The target is a Mu transposase C-terminal domain-containing protein from a Planctomycetia bacterium.

Target sequence: MDAALAFFMKRIPRTVDRTFADVRIDNRFYRVDPKLRGDKVEVRYDPYGDLKKVLIYSANGEYLGSGNLYLFP

Starting antibody Fv, numbered sequentially along each chain: VH: QVQLVESGGGLVKPGGSLRLSCVSSGFDFDDNQISWVRQAPGGGLEWVANINLDTGREYYVDSVKGRFTSSRDNTKNSLFLQLNSLRAEDTGIYYCTRETRDESNWGQGTLVTVSS VL: DVVLTQSPLSLPVILGQPASISCRSSQSLQDDDGESLLNWFQQRPGQSPRRLIYKGSNRASGVPERFSGSGSGTDFTLEISRVEAEDVGIYYCMQDYEVPFTFGQGTKVEIK

All the structures and effects described here come from computation, and none has been measured in the lab.

The first trial, heavy S35K + light D33Y + light V99I + light F101A, is predicted to impair binding severely. In the starting design, heavy Ser35 hydrogen-bonds to target Arg18, light Phe101 rests against target Arg18 and Arg37, light Val99 touches target Thr19, and light Asp33 forms a salt bridge with target Lys35. The variant has no reliable pose, so its contacts are unknown. Putting a lysine beside an arginine may cause repulsion, though any of the replacements could contribute.

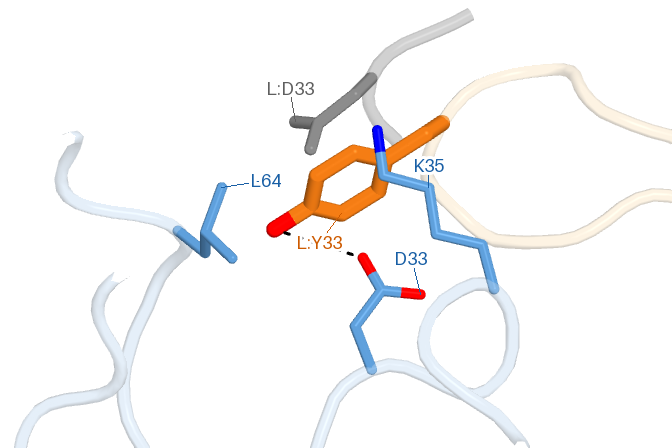
Light D33Y near target Asp33, Lys35 and Leu64, with the old side chain in gray, the new one in orange and target residues in blue. Throughout, dashed lines are the polar contacts of just the one model drawn; the discussion ignores those that don't recur across predictions.

With heavy N52R + light L37D, computed binding drops sharply. Heavy Asn52, in CDR-H2, hydrogen-bonds to target Asp17, while light Leu37 lies against target Pro34 and Lys35. On paper both new charges complement the target, yet no convincing complex emerges. Arginine may be too long for a site that suits asparagine.

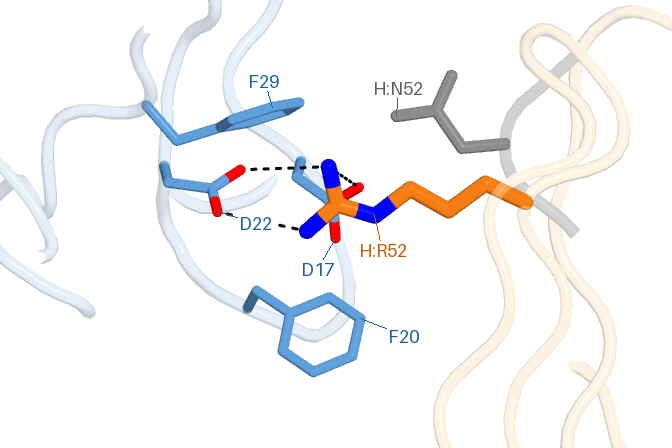
Heavy N52R with target Asp17, Phe20, Asp22 and Phe29.

Heavy E99W + light V99S is inferior by the score. The original CDR-H3 glutamate sits against target Arg18, and the CDR-L3 valine against target Thr19. Tryptophan adds bulk and removes a negative charge near the arginine, while serine offers less surface for packing. Either could matter, but the pose is too uncertain to tell.

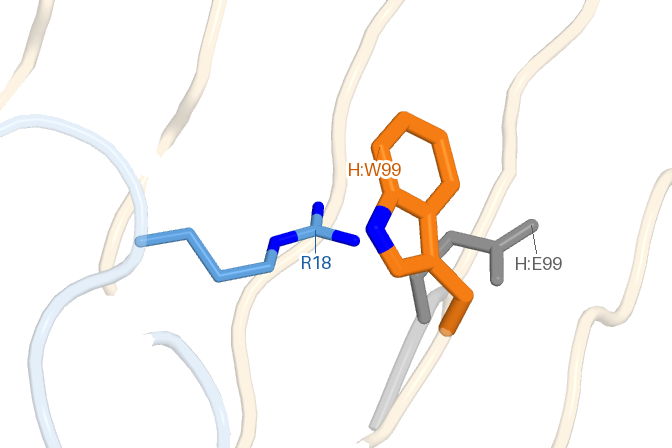
Heavy E99W beside target Arg18.

The next trial, heavy S35T + heavy N52V + light D32H + light F101N, is predicted to be very harmful. Valine cannot make the side-chain hydrogen bond from heavy Asn52 to target Asp17, and the other replacements alter two neighbors of target Arg18. Histidine at light 32 would remove a like-charge pairing with target Asp33, but any benefit is hidden in a variant that cannot be placed with confidence.

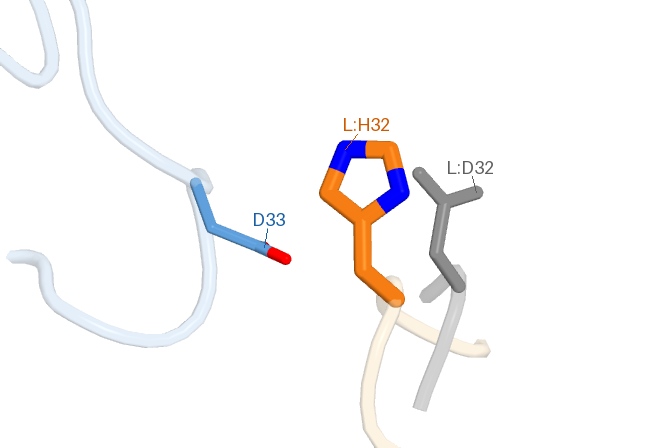
Light D32H near target Asp33, with the variant laid onto the earlier pose.

Computed binding goes down with heavy R57Y + heavy T100S. Heavy Arg57 does two jobs, lying against target Phe20 and Phe29 and forming a salt bridge with target Asp22. Tyrosine could supply the packing but not the charge. Heavy Thr100 only grazes target Gly38, so losing the arginine is the likelier cause, although there is no dependable pose to check.

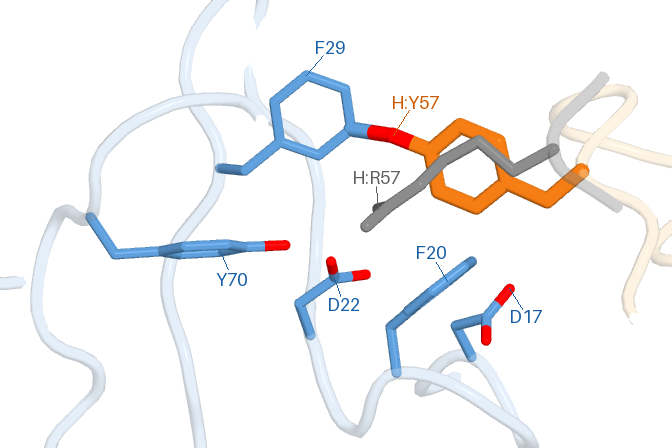
Heavy R57Y among target Asp17, Phe20, Asp22, Phe29 and Tyr70.

Light E98Q + light F101V is predicted to be harmless, leaving the score about level. Glutamine brushes target Arg37 just as the glutamate does. Valine gives up the phenylalanine's packing against target Arg18 and Arg37, which suggests that this ring is not essential. With no gain, the starting design stays in place.

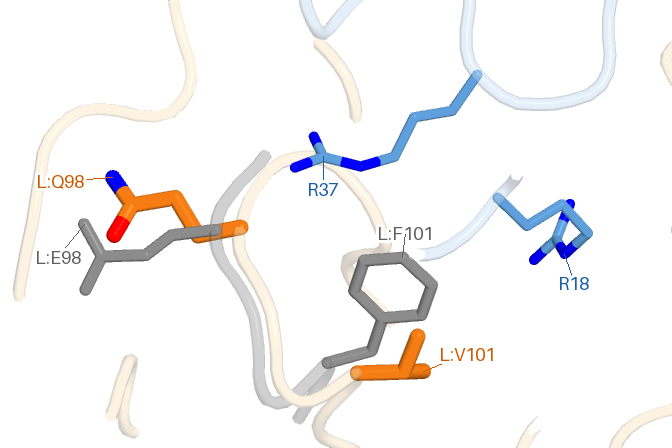
Light F101V and light E98Q with target Arg18 and Arg37.

Heavy Q33L + light M94T is far inferior by the score, and its binding mode is unresolved. Heavy Gln33, in CDR-H1, hydrogen-bonds to the backbone of target Val16 and Arg18 and nestles against target Asp17 and Arg18. Leucine is similar in size but has no polar group to offer that backbone. This probably matters more than replacing light Met94, which has only marginal contact with target Arg18.

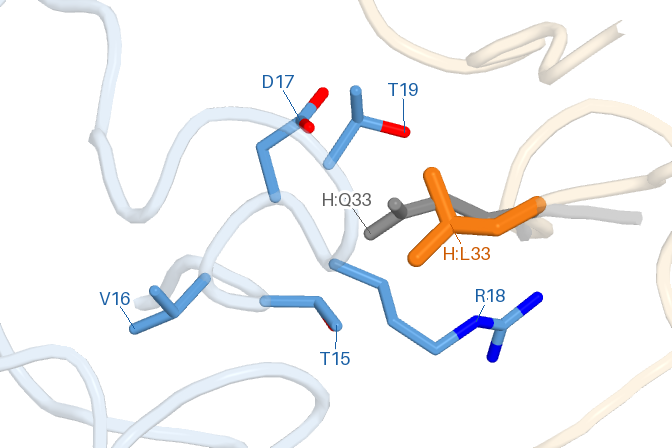
Heavy Q33L beside target Thr15, Val16, Asp17, Arg18 and Thr19.

A large fall in computed binding follows heavy R57N + heavy Y59D + light D32E + light F101L. Asparagine lacks the charge and reach that heavy Arg57 brings to target Asp22 and the nearby phenylalanines, and aspartate removes the heavy Tyr59 ring from target Thr19. The light replacements are chemically milder. No trustworthy pose results, perhaps because CDR-H2 loses two contacts at once.

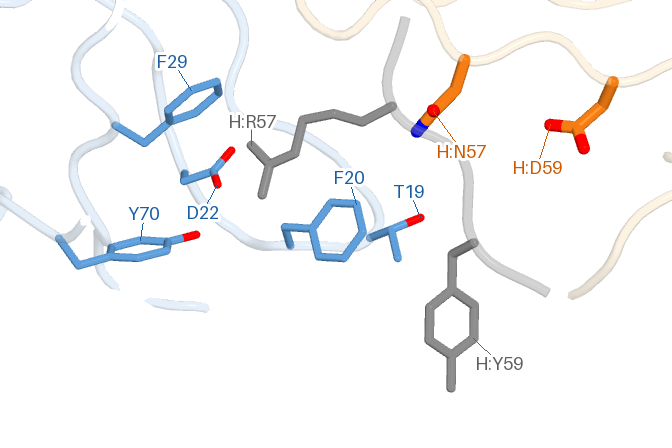
Heavy R57N and heavy Y59D with target Thr19, Phe20, Asp22, Phe29 and Tyr70.

Heavy R57N + heavy T100Q + light D32N + light V99Y is predicted to impair binding. The residue that pairs with target Asp22 is gone again, and a large tyrosine takes the place of the valine touching target Thr19. Neutralizing light Asp32, near target Asp33, does not make up for the other changes, and the placement remains uncertain.

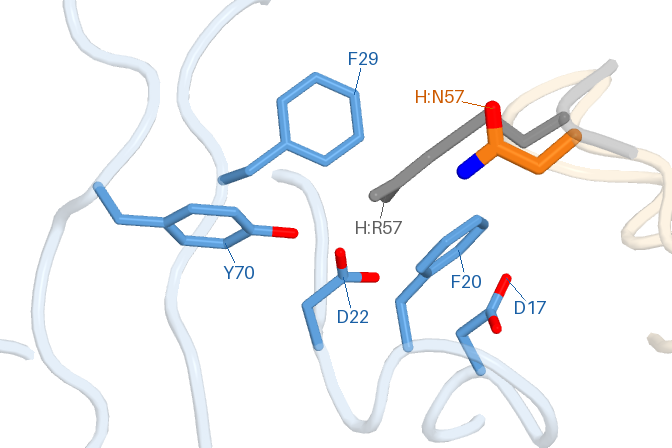
Heavy R57N with target Asp17, Phe20, Asp22, Phe29 and Tyr70.

With light D31Y + light S36N, computed binding rises sharply. Both positions are in CDR-L1. Light Asp31 touches target Lys35 but also sits close to the like-charged target Asp33. Tyrosine keeps the lysine contact and removes that repulsion, a plausible source of the gain. Position 36 makes no lasting contact before or after, though an indirect effect is possible.

The neighbors adjust too. Light Asp32 no longer sits unfavorably close to target Asp33 and takes over the salt bridge to target Lys35 from light Asp33, while heavy Glu99 loosens its contact with target Arg18. This becomes the best design so far, and both replacements carry forward.

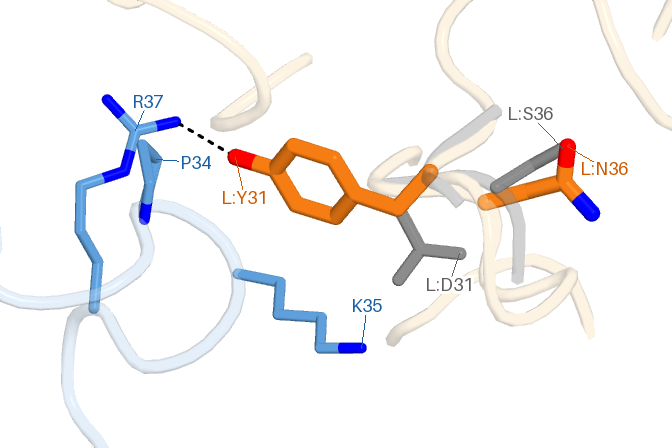
Light D31Y and light S36N with target Pro34, Lys35 and Arg37, with the old binder laid onto the new pose.

On this new background, heavy N52R + heavy R57G + light D96N + light Y97S is predicted to be highly harmful. Glycine strips away the side chain of heavy Arg57, which now also hydrogen-bonds to target Tyr70, and heavy Asn52 is no longer there to meet target Asp17. Light Asp96 and Tyr97 hold target Arg37 through backbone hydrogen bonds, which could in principle survive replacement, but no clear pose shows whether they do.

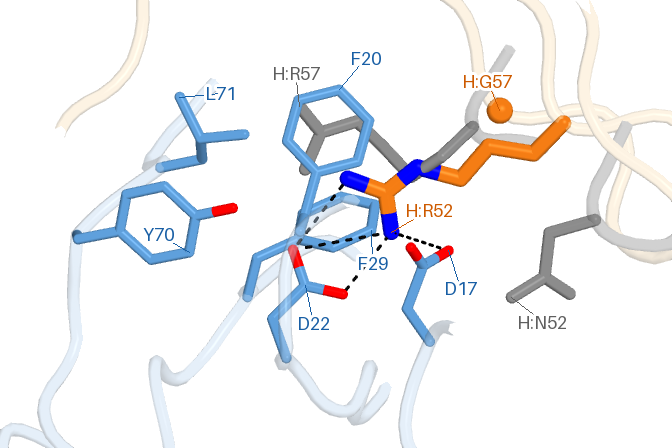
Heavy N52R and heavy R57G with target Asp17, Phe20, Asp22, Phe29, Tyr70 and Leu71.

Heavy D31N + light V99T is inferior by the score to the best design so far. Threonine sits against target Thr19 just as valine does, and neither residue at heavy 31 touches the target consistently. The contacts do not explain the decline.

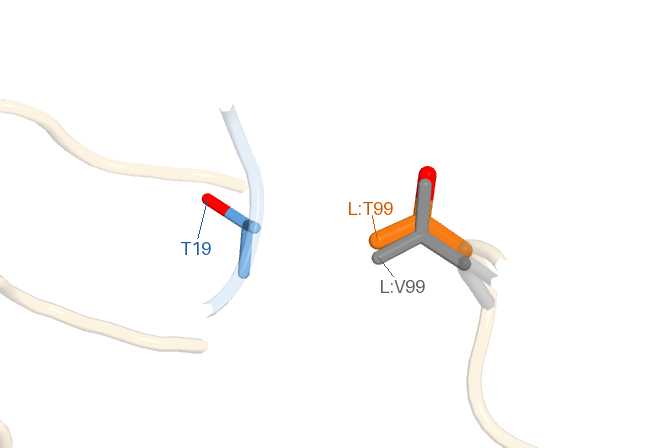
Light V99T beside target Thr19.

Heavy R57V + light Y31D + light Y97D + light V99E sends computed binding steeply down. It removes the arginine serving target Asp22, restores the aspartate that lay near target Asp33, and adds acids beside target Arg37 and Thr19. The complex is too poorly defined to separate these effects.

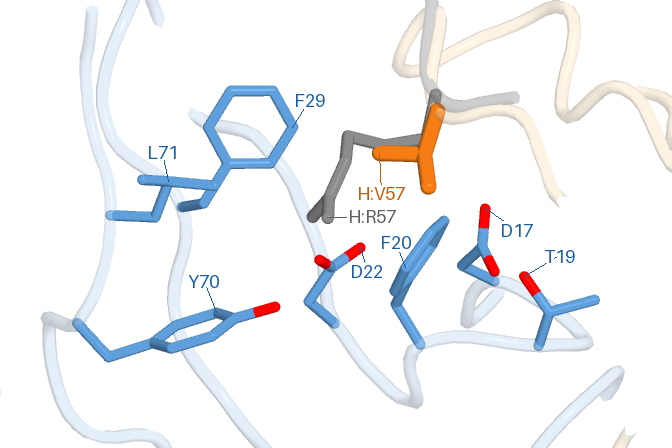
Heavy R57V with target Asp17, Thr19, Phe20, Asp22, Phe29, Tyr70 and Leu71, with the variant laid onto the earlier pose.

Heavy Q33S + heavy E99D + light Y31L + light D32S is predicted to impair binding greatly. Here the binder shifts on the target. The short serine at heavy 33 only skims target Arg18 and Thr19, losing the glutamine's hydrogen bonds to the backbone, and heavy Asp99 makes no stable contact. Heavy Ser35 and Asn50 also lose their hydrogen bonds to target Arg18.

Light Leu31 still packs against target Pro34 and Lys35, while light Ser32 trades the salt bridge with target Lys35 for a hydrogen bond to target Asp33. New salt bridges join heavy Asp31 to target Arg18 and heavy Arg57 to target Asp17, but they apparently cannot replace the original network.

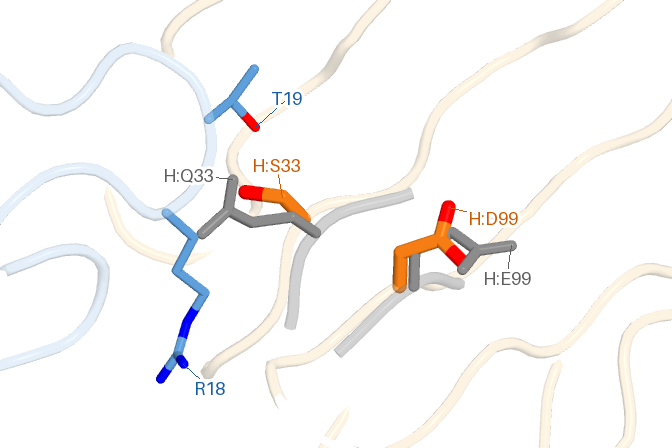
Heavy Q33S and heavy E99D with target Arg18 and Thr19, with the old binder laid onto the new pose.

Heavy N52R + heavy D54Y is much inferior by the score and yields no credible pose. Heavy Asn52 both hydrogen-bonds to and packs against target Asp17, and heavy Asp54 makes a backbone hydrogen bond with target Arg24. Two bulky side chains may crowd this part of CDR-H2. Every variant that replaces Asn52 has fared badly, though always with other changes present.

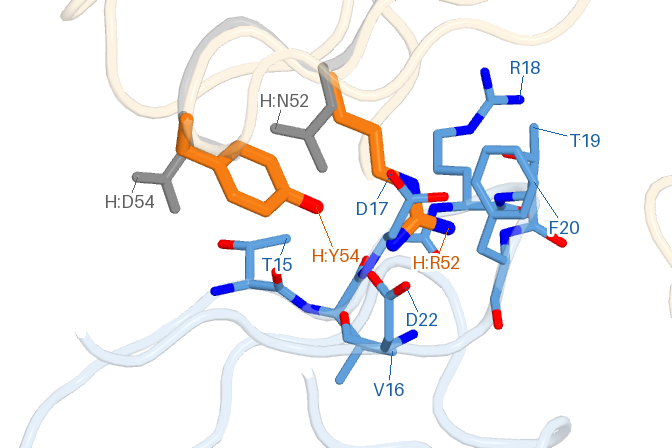
Heavy N52R and heavy D54Y near target Thr15 to Phe20 and Asp22, with the variant laid onto the earlier pose.

The combination heavy F29D + heavy T55S + light L37H + light V99T is predicted to improve binding. Heavy Thr55 packs against target Arg24 and Phe29. Serine keeps only the arginine contact and adds a backbone hydrogen bond to it, as heavy Asp54 loses its own. Light His37 just reaches target Lys35, where the leucine no longer made steady contact. Light Thr99 preserves the packing on target Thr19, and heavy 29 has no regular target contact with either side chain.

Elsewhere, heavy Asp31 gains contact with target Thr15, light Tyr31 with target Pro34, and light Asp33 with target Lys35. A slightly snugger fit may explain the gain, but no single replacement can be credited, and light V99T also appeared in an inferior variant. All four are kept.

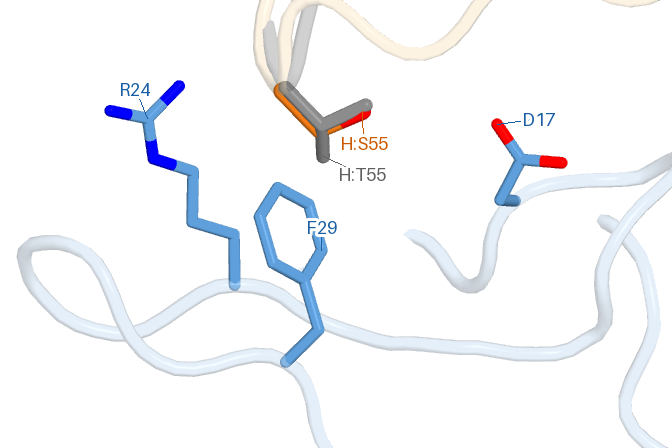
Heavy T55S with target Asp17, Arg24 and Phe29.

That design is the best overall, with a confidently modelled interface and much better predicted binding than the start. It carries heavy F29D + heavy T55S + light D31Y + light S36N + light L37H + light V99T.

Final sequence: VH: QVQLVESGGGLVKPGGSLRLSCVSSGFDDDDNQISWVRQAPGGGLEWVANINLDSGREYYVDSVKGRFTSSRDNTKNSLFLQLNSLRAEDTGIYYCTRETRDESNWGQGTLVTVSS VL: DVVLTQSPLSLPVILGQPASISCRSSQSLQYDDGENHLNWFQQRPGQSPRRLIYKGSNRASGVPERFSGSGSGTDFTLEISRVEAEDVGIYYCMQDYETPFTFGQGTKVEIK

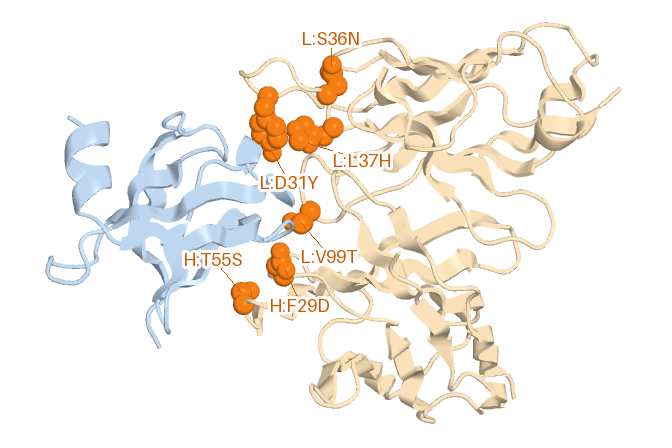
The final complex, with the target in pale blue, the binder in pale orange and side chains that differ from the start as orange spheres.

The predictions favor a binder that meets target Val16 to Thr19 with precisely placed polar groups: glutamine at heavy 33 for the backbone, serine at heavy 35 and asparagine at heavy 50 for Arg18, and asparagine at heavy 52 for Asp17. Target Thr19 is covered by heavy Trp47 and Tyr59 and a compact valine or threonine at light 99. Heavy 57 appears to need arginine, which serves target Asp22, Phe20, Phe29 and Tyr70 at once.

On the light side, the predictions favor tyrosine at 31, packing against target Pro34 and Lys35 and hydrogen-bonding to Arg37, with aspartate at 32 to pair with Lys35. Light 101 seems able to accept a smaller hydrophobic residue. Because replacements were always tested together, these preferences are inferences. They argue against clustering acids beside target Asp33, forcing bulky side chains in near target Asp17 and Arg18, or giving up the hydrogen bonds to the target's backbone.